Designing a minibinder against a rhodanese domain protein

The target is a rhodanese domain-containing protein from a Hyphomicrobiales bacterium.

Target sequence: MTFKIVALEDIGSDTLLDVREIGEFEAGCFDNAQHVALSKLSLTVDVMQEFDKTHTYILYCVKGMRARNAAQIMRDGGFENVCLLDRGYA

Starting minibinder, 71 residues: GFPLNSARAFEQPGLSPEVADRVVARLSKEPGVRVSRDSENSIRLLVPNPYDAALYVRIDDIITEEEARAQ

Backbone model:
């Protein structure tokens, strides 16, 4: 399974989603990022039950590994437009 | 509970061969993950418990440390 890669400069009004753990997110993140930790998403997709599944989400982590996993969980959960950011935040 | 066979495969491209070798060596000793070379510049990880938050951080830390060491 593959996901579209989006440059940070191209995100526009799409939702940037940080899937790192809360301690990482609180230490610093990209501007305007929303946060859903992969560990919580892996436990239950209900953490995103209030999210609009037709909206476009652009996921990131540190190296990309967690973002790809989270993206697959979201796609399996019915999210229609899940993309990966072209870089991580560390 | 979670299915026992819910393991997830991860790919991490973009590693120099030196970094990939060192990461494989370290992660081969970590409980909760299986690792192998996918190619000269990529590794493949199998994580039997994809809900393990600390493991993801540990894997990323190891990769980051070895990338820094190689520079």
């Amino acid at each position: 399974m593959t996901f579209k890669i989006v440059a940070l400069e191209d995100i526009g009004s799409d939702t940037l989603l940080d899937v790192r753990e809360i301690g990482e997110f609180e230490a610093g993140c990209f501007d305007n990022a929303q946060h859903v930790a992969l560990s919580k998403l892996s436990l239950t997709v209900d953490v995103m039950q209030e999210f609009d599944k037709t909206h476009t989400y652009i996921l990131y982590c540190v190296k990309g590994m967690r973002a790809r996993n989270a993206a697959q969980i979201m796609r399996d959960g019915g999210f229609e437009n899940v993309c990966l950011l072209d870089r991580g935040y560390a | 509970g979670f299915p026992l066979n819910s393991a997830r495969a991860f790919e991490q491209p973009g590693l120099s061969p030196e970094v990939a070798d060192r990461v494989v060596a370290r992660l081969s000793k970590e409980p909760g993950v299986r690792v192998s070379r996918d190619s000269e510049n990529s590794i493949r990880l199998l994580v039997p418990n994809p809900y393990d938050a600390a493991l993801y951080v540990r894997i990323d830390d190891i990769i980051t440390e070895e990338e820094a060491r190689a520079q």

Every structure and every verdict on binding here is a prediction drawn from a modeled interface, and none has been measured.

Trial 1. We begin with Tyr56Asp, which is predicted to weaken binding. In the starting design, our current lead, Tyr56 projects from the binder's second helix onto the target's Leu38 and Arg66. With aspartate, the model cannot place the binder reliably. A carboxylate could pair with arginine, but it probably cannot replace a broad ring lying against leucine.

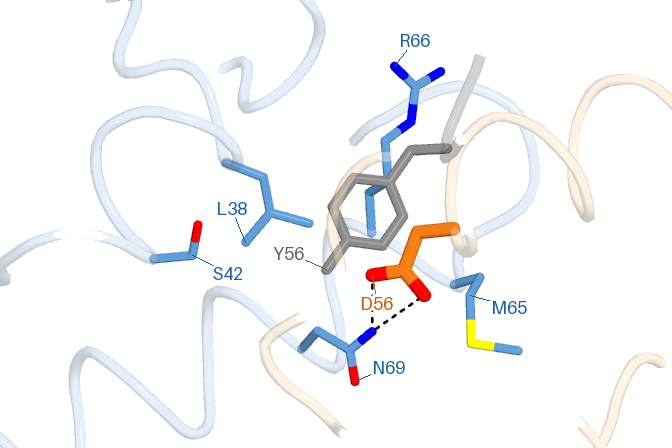
Tyr56Asp near target Leu38, Met65 and Arg66, with the old side chain gray, the new one orange and target residues blue. Dashes in these pictures mark polar contacts in a single prediction; the discussion ignores those that don't recur across predictions.

Trial 2. Arg8Ala and Phe10Gln together are computed to be unfavorable. On the binder's first strand, Arg8 rests against target Ile73, while Phe10 covers target Met65 and Asn69. The variant has no dependable docking. Both swaps remove nonpolar surface, so either could be responsible.

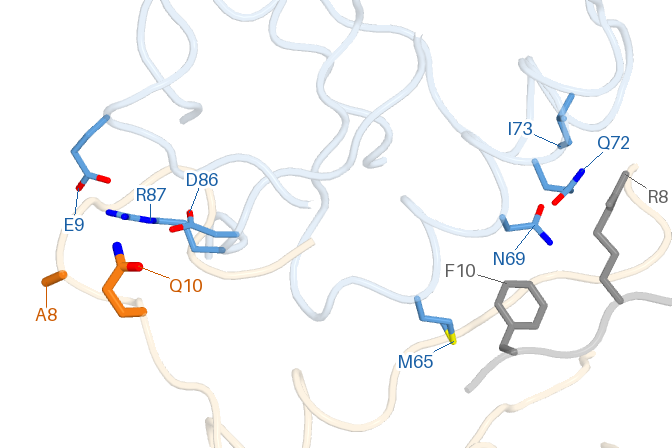
Arg8Ala and Phe10Gln laid onto the earlier pose, near target Met65, Asn69 and Ile73.

Trial 3. The pair Ile59Tyr and Asp60Met is predicted to impair binding. In the second helix, Ile59 touches target Met65, and Asp60 lies against target Lys63 while forming a salt bridge with target Arg66. The modeled complex becomes uncertain. Methionine cannot keep that charge pairing, and tyrosine may crowd Met65, but we cannot separate the two effects.

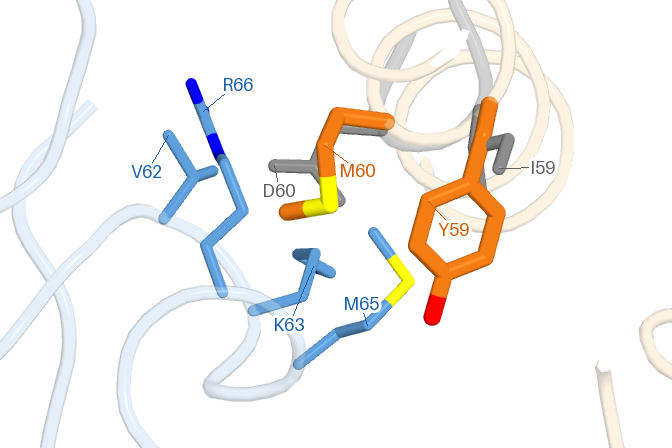
Ile59Tyr and Asp60Met laid onto the earlier pose, beside target Lys63, Met65 and Arg66.

Trial 4. On its own, Ala53Phe is predicted to be deleterious. Ala53, early in the second helix, sits against target Glu21, and with phenylalanine no convincing arrangement emerges. The likely reading is that a methyl group fits here and a ring does not.

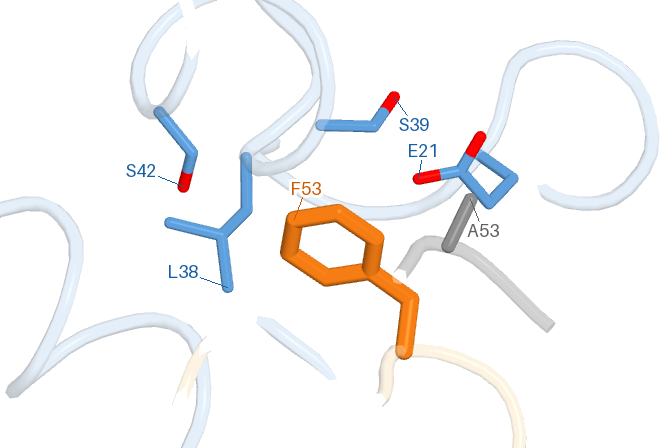
Ala53Phe among target Glu21, Leu38, Ser39 and Ser42.

Trial 5. Next come Phe2Ile and Asp60Asn, and they are predicted to weaken binding. The binder's Phe2, in a loop, has no lasting contact with the target. Asparagine keeps the shape of Asp60 but gives up the charge that pairs with target Arg66. The docking is now doubtful, which points toward that charge, although Phe2Ile could affect the binder's own fold.

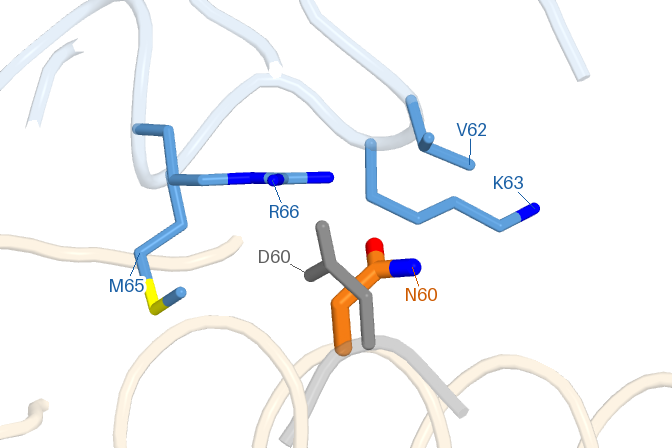
Asp60Asn beside target Val62, Lys63, Met65 and Arg66.

Trial 6. Combining Tyr51Asp with Ile63Gln is computed to be unfavorable. Tyr51, in the loop before the second helix, leans on target Ser42 and Leu43, while the binder's Ile63 only grazes target Lys63. The variant finds no secure placement. Losing the ring beside leucine is a plausible cause, though it is not tested alone.

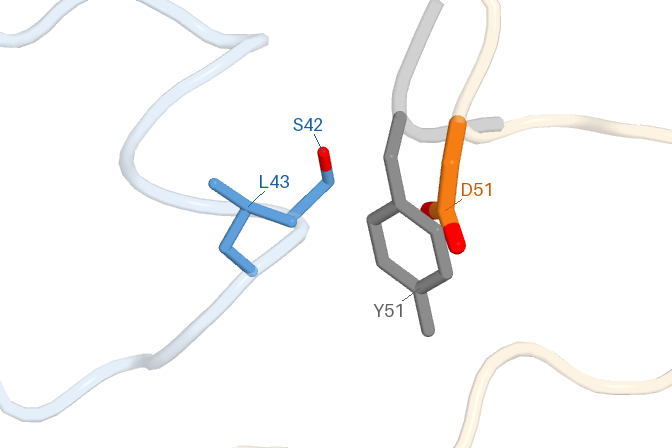
Tyr51Asp next to target Ser42 and Leu43.

Trial 7. With Ala9His and Asp60Ser, the swaps are predicted to impair binding. Ala9, on the first strand, has no consistent target partner, and serine at binder position 60 is too short and uncharged to reproduce the salt bridge to target Arg66. The model again fails to settle on a complex. That fits a need for the carboxylate, but the histidine may also do harm.

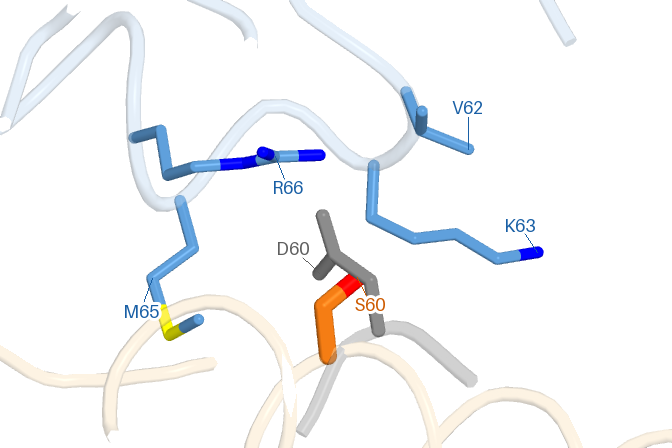
Asp60Ser facing target Val62, Lys63, Met65 and Arg66.

Trial 8. The single swap Arg8Tyr is predicted to be deleterious. Arg8 contacts target Ile73, and tyrosine leaves the binder's position unresolved. A ring might seem a fair partner for isoleucine, so that contact does not explain the result. Arginine's reach, flexibility or charge may matter.

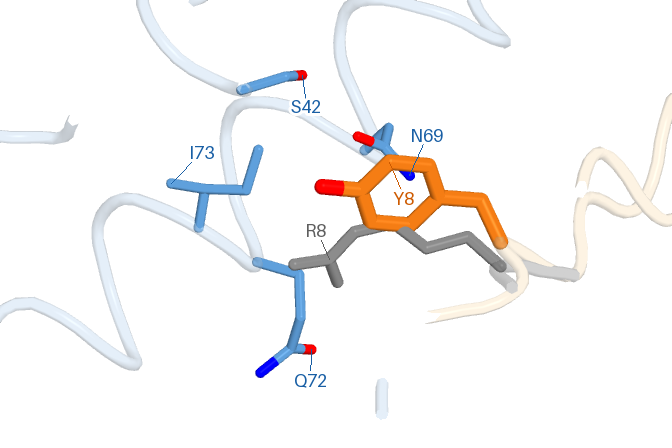
Arg8Tyr laid onto the earlier pose, near target Asn69, Gln72 and Ile73.

Trial 9. Tyr56Trp with Val57Ile is predicted to weaken binding. Tyr56 lies on target Leu38 and Arg66, and its neighbor Val57 just brushes target Glu21, Glu24 and Arg66. Both side chains grow, and no trustworthy complex results. Space may be tight along this part of the helix.

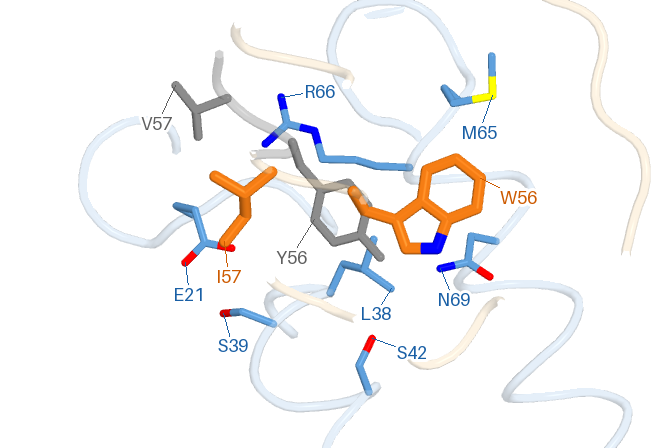
Tyr56Trp and Val57Ile near target Glu21, Leu38 and Arg66.

Trial 10. Pairing Gln12Asp with Val57Ile is computed to be unfavorable. Gln12, on the first strand, makes only glancing contact with target Lys63 and Met65, and Val57 is similarly peripheral. An acid near lysine might look attractive, yet the docking is unreliable. Such light contacts offer little explanation, and because Val57Ile recurs, we cannot pin the previous result on tryptophan.

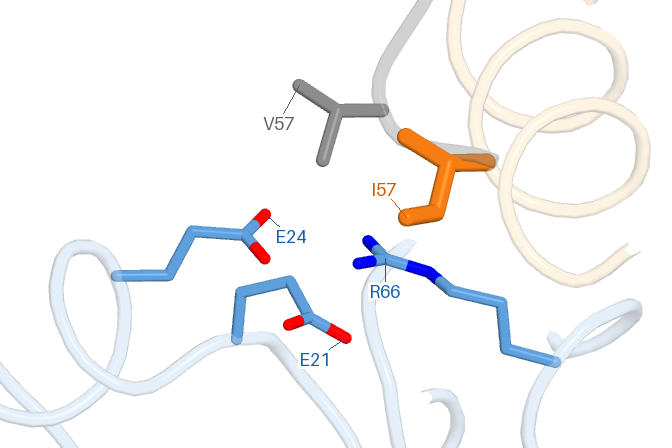
Val57Ile near target Glu21, Glu24 and Arg66.

Trial 11. Tyr56Leu and Ile59Val are together predicted to impair binding. These swaps shrink the side chains that cover target Leu38, Arg66 and Met65, and the model loses confidence in the complex. With aspartate, tryptophan and leucine all in losing variants, position 56 may need tyrosine's particular shape, though only aspartate is tested alone.

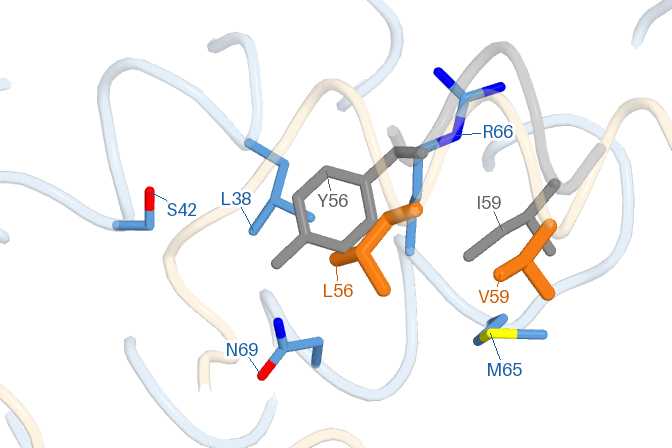
Tyr56Leu and Ile59Val against target Leu38, Met65 and Arg66.

Trial 12. Phe10Tyr and Gln12Tyr are predicted to improve binding, and this variant becomes the current lead. Where Phe10 met target Met65 and Asn69, Tyr10 meets target Met1, Met65 and Arg68. Tyr12 turns the faint touch of glutamine into real packing on target Lys63 and Met65, and hydrogen-bonds to the Lys63 backbone. Tyrosine plausibly suits this patch by offering both a ring and a hydroxyl, but neither swap can take the credit alone.

The surroundings shift too. The binder's Arg8 reaches target Gln72, its Pro50 gains a backbone hydrogen bond to target Asn69, and its Tyr51 trades target Leu43 for Ile73. Binder Ala53 leaves target Glu21.

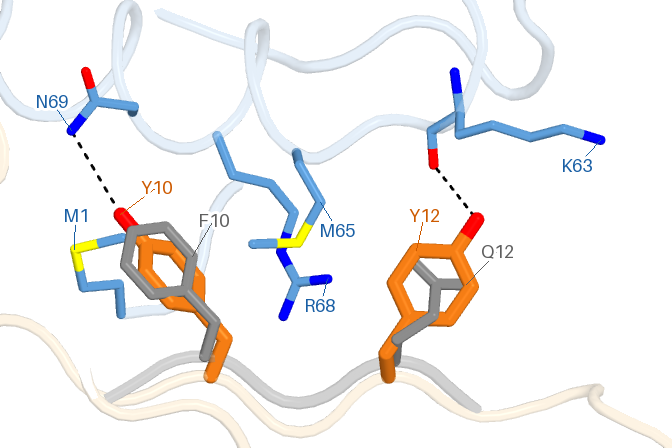
Phe10Tyr and Gln12Tyr, with the old binder laid onto the new pose, near target Met1, Lys63, Met65 and Arg68.

Trial 13. Added to the current lead, Lys29Arg and Glu67Ala are predicted to be beneficial, so both carry forward. Position 29, in the binder's first helix, has no stable target contact before or after. In the second helix, Glu67 formed a salt bridge with target Lys63, which alanine hardly reaches. Binder Asp60 gains packing on target Met65. These contacts do not readily explain the gain, but the salt bridge appears dispensable.

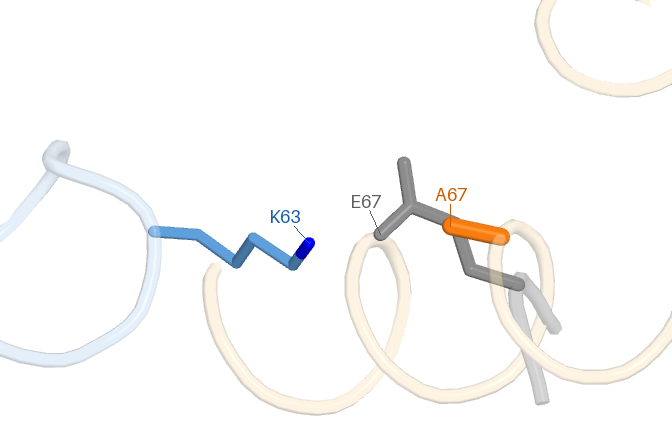
Glu67Ala beside target Lys63.

Trial 14. Thr64Asp is predicted to strengthen binding greatly, and it joins the current lead. Thr64, in the second helix, touched target Lys63, and aspartate touches both Val62 and Lys63. One turn away, binder Asp60 gives up its packing on target Met65 and gains hydrogen bonds to the backbone of target Val62, Lys63 and Gly64. The new acid may suit the nearby lysine and help seat Asp60 against this loop, whose backbone NH groups are natural partners for a carboxylate.

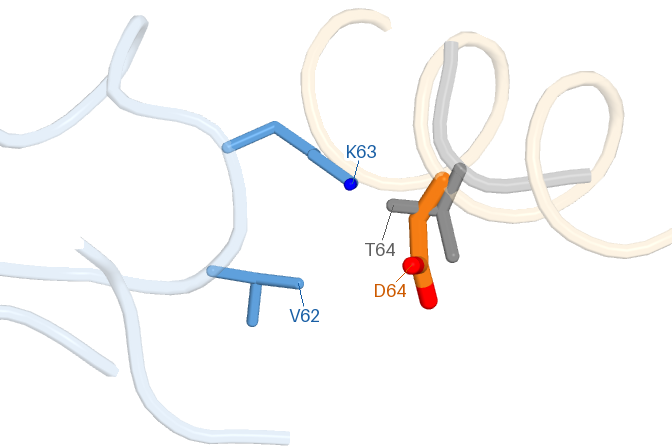
Thr64Asp against target Val62 and Lys63.

Trial 15. Arg8Gln with Asp60Tyr is computed to be strongly unfavorable. In the current lead, Arg8 lies on target Gln72 and forms a salt bridge with target Asp76. Asp60 hydrogen-bonds to the target backbone from Val62 through Met65 and pairs with target Arg66. The swaps remove both charges, and no credible docking remains. Tyrosine is probably a poor fit for that loop, but either loss could account for the result.

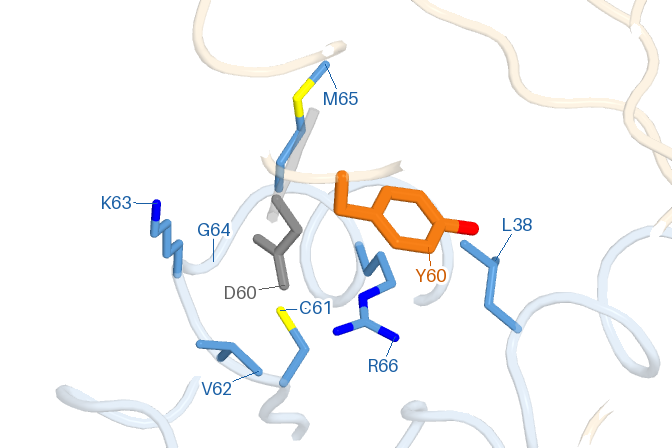
Asp60Tyr beside the target's Cys61 to Arg66 stretch and Leu38.

Trial 16. The swap Ala9Thr is predicted to impair binding severely, so the current lead stands. Neither side chain holds a contact with the target, but the neighbors on the first strand suffer. Arg8 loses target Gln72 and its salt bridge to Asp76, and binder Glu11 loses its backbone hydrogen bond to target Arg68. Binder Tyr51 gains packing on target Ser42, and binder Asp64 a salt bridge to target Lys63, without making up the difference. The branched threonine may nudge the strand out of position.

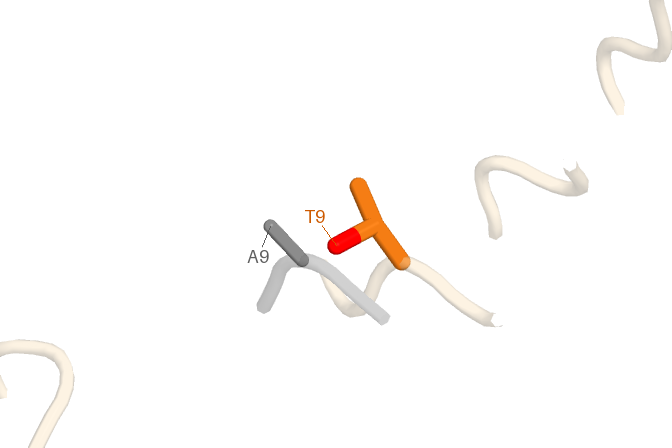
Ala9Thr, with no target residue close enough to be drawn.

The best design is the one from trial 14, carrying Phe10Tyr, Gln12Tyr, Lys29Arg, Thr64Asp and Glu67Ala. It is predicted to bind far better than the start, with a confidently modeled interface.

Final sequence: GFPLNSARAYEYPGLSPEVADRVVARLSREPGVRVSRDSENSIRLLVPNPYDAALYVRIDDIIDEEAARAQ

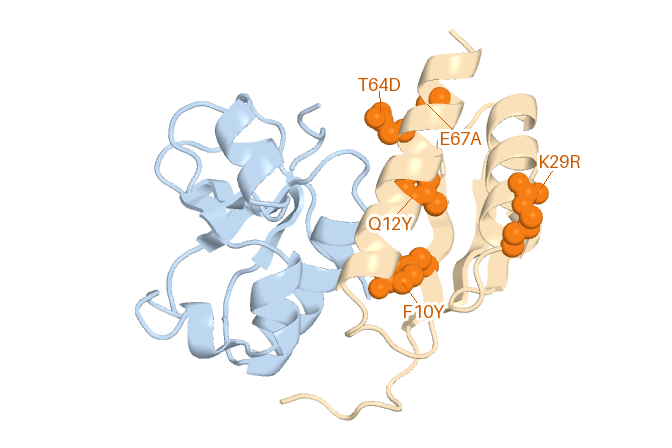
The whole final complex, with the target pale blue, the binder pale orange and the side chains that differ from the start as orange spheres.

So what does this target want? The predictions favor acidic side chains facing its Val62 to Arg66 stretch. Binder Asp60 engages the backbone there and pairs with Arg66, supported by Asp64, the one swap that gives a gain on its own. Every variant replacing Asp60 fares worse, though each also carries another swap.

They also favor ring and aliphatic surfaces around target Met65, supplied by binder Tyr10, Tyr12, Leu45, Tyr56 and Ile59, with Tyr56 extending over target Leu38 and Arg66. At the edge, they favor arginine at binder position 8, within reach of target Asp76, and an undisturbed first strand that lets Glu11 make its backbone hydrogen bond to target Arg68.

The changes to avoid, by these predictions, are extra bulk at binder Ala53 or Ala9, giving up Tyr56, and removing the charge of Arg8 or Asp60. Enlarging Val57 or making Tyr51 acidic is also suspect, on paired evidence only. Binder Asp61 sits near the like charge of target Glu24, a possible liability that remains untested.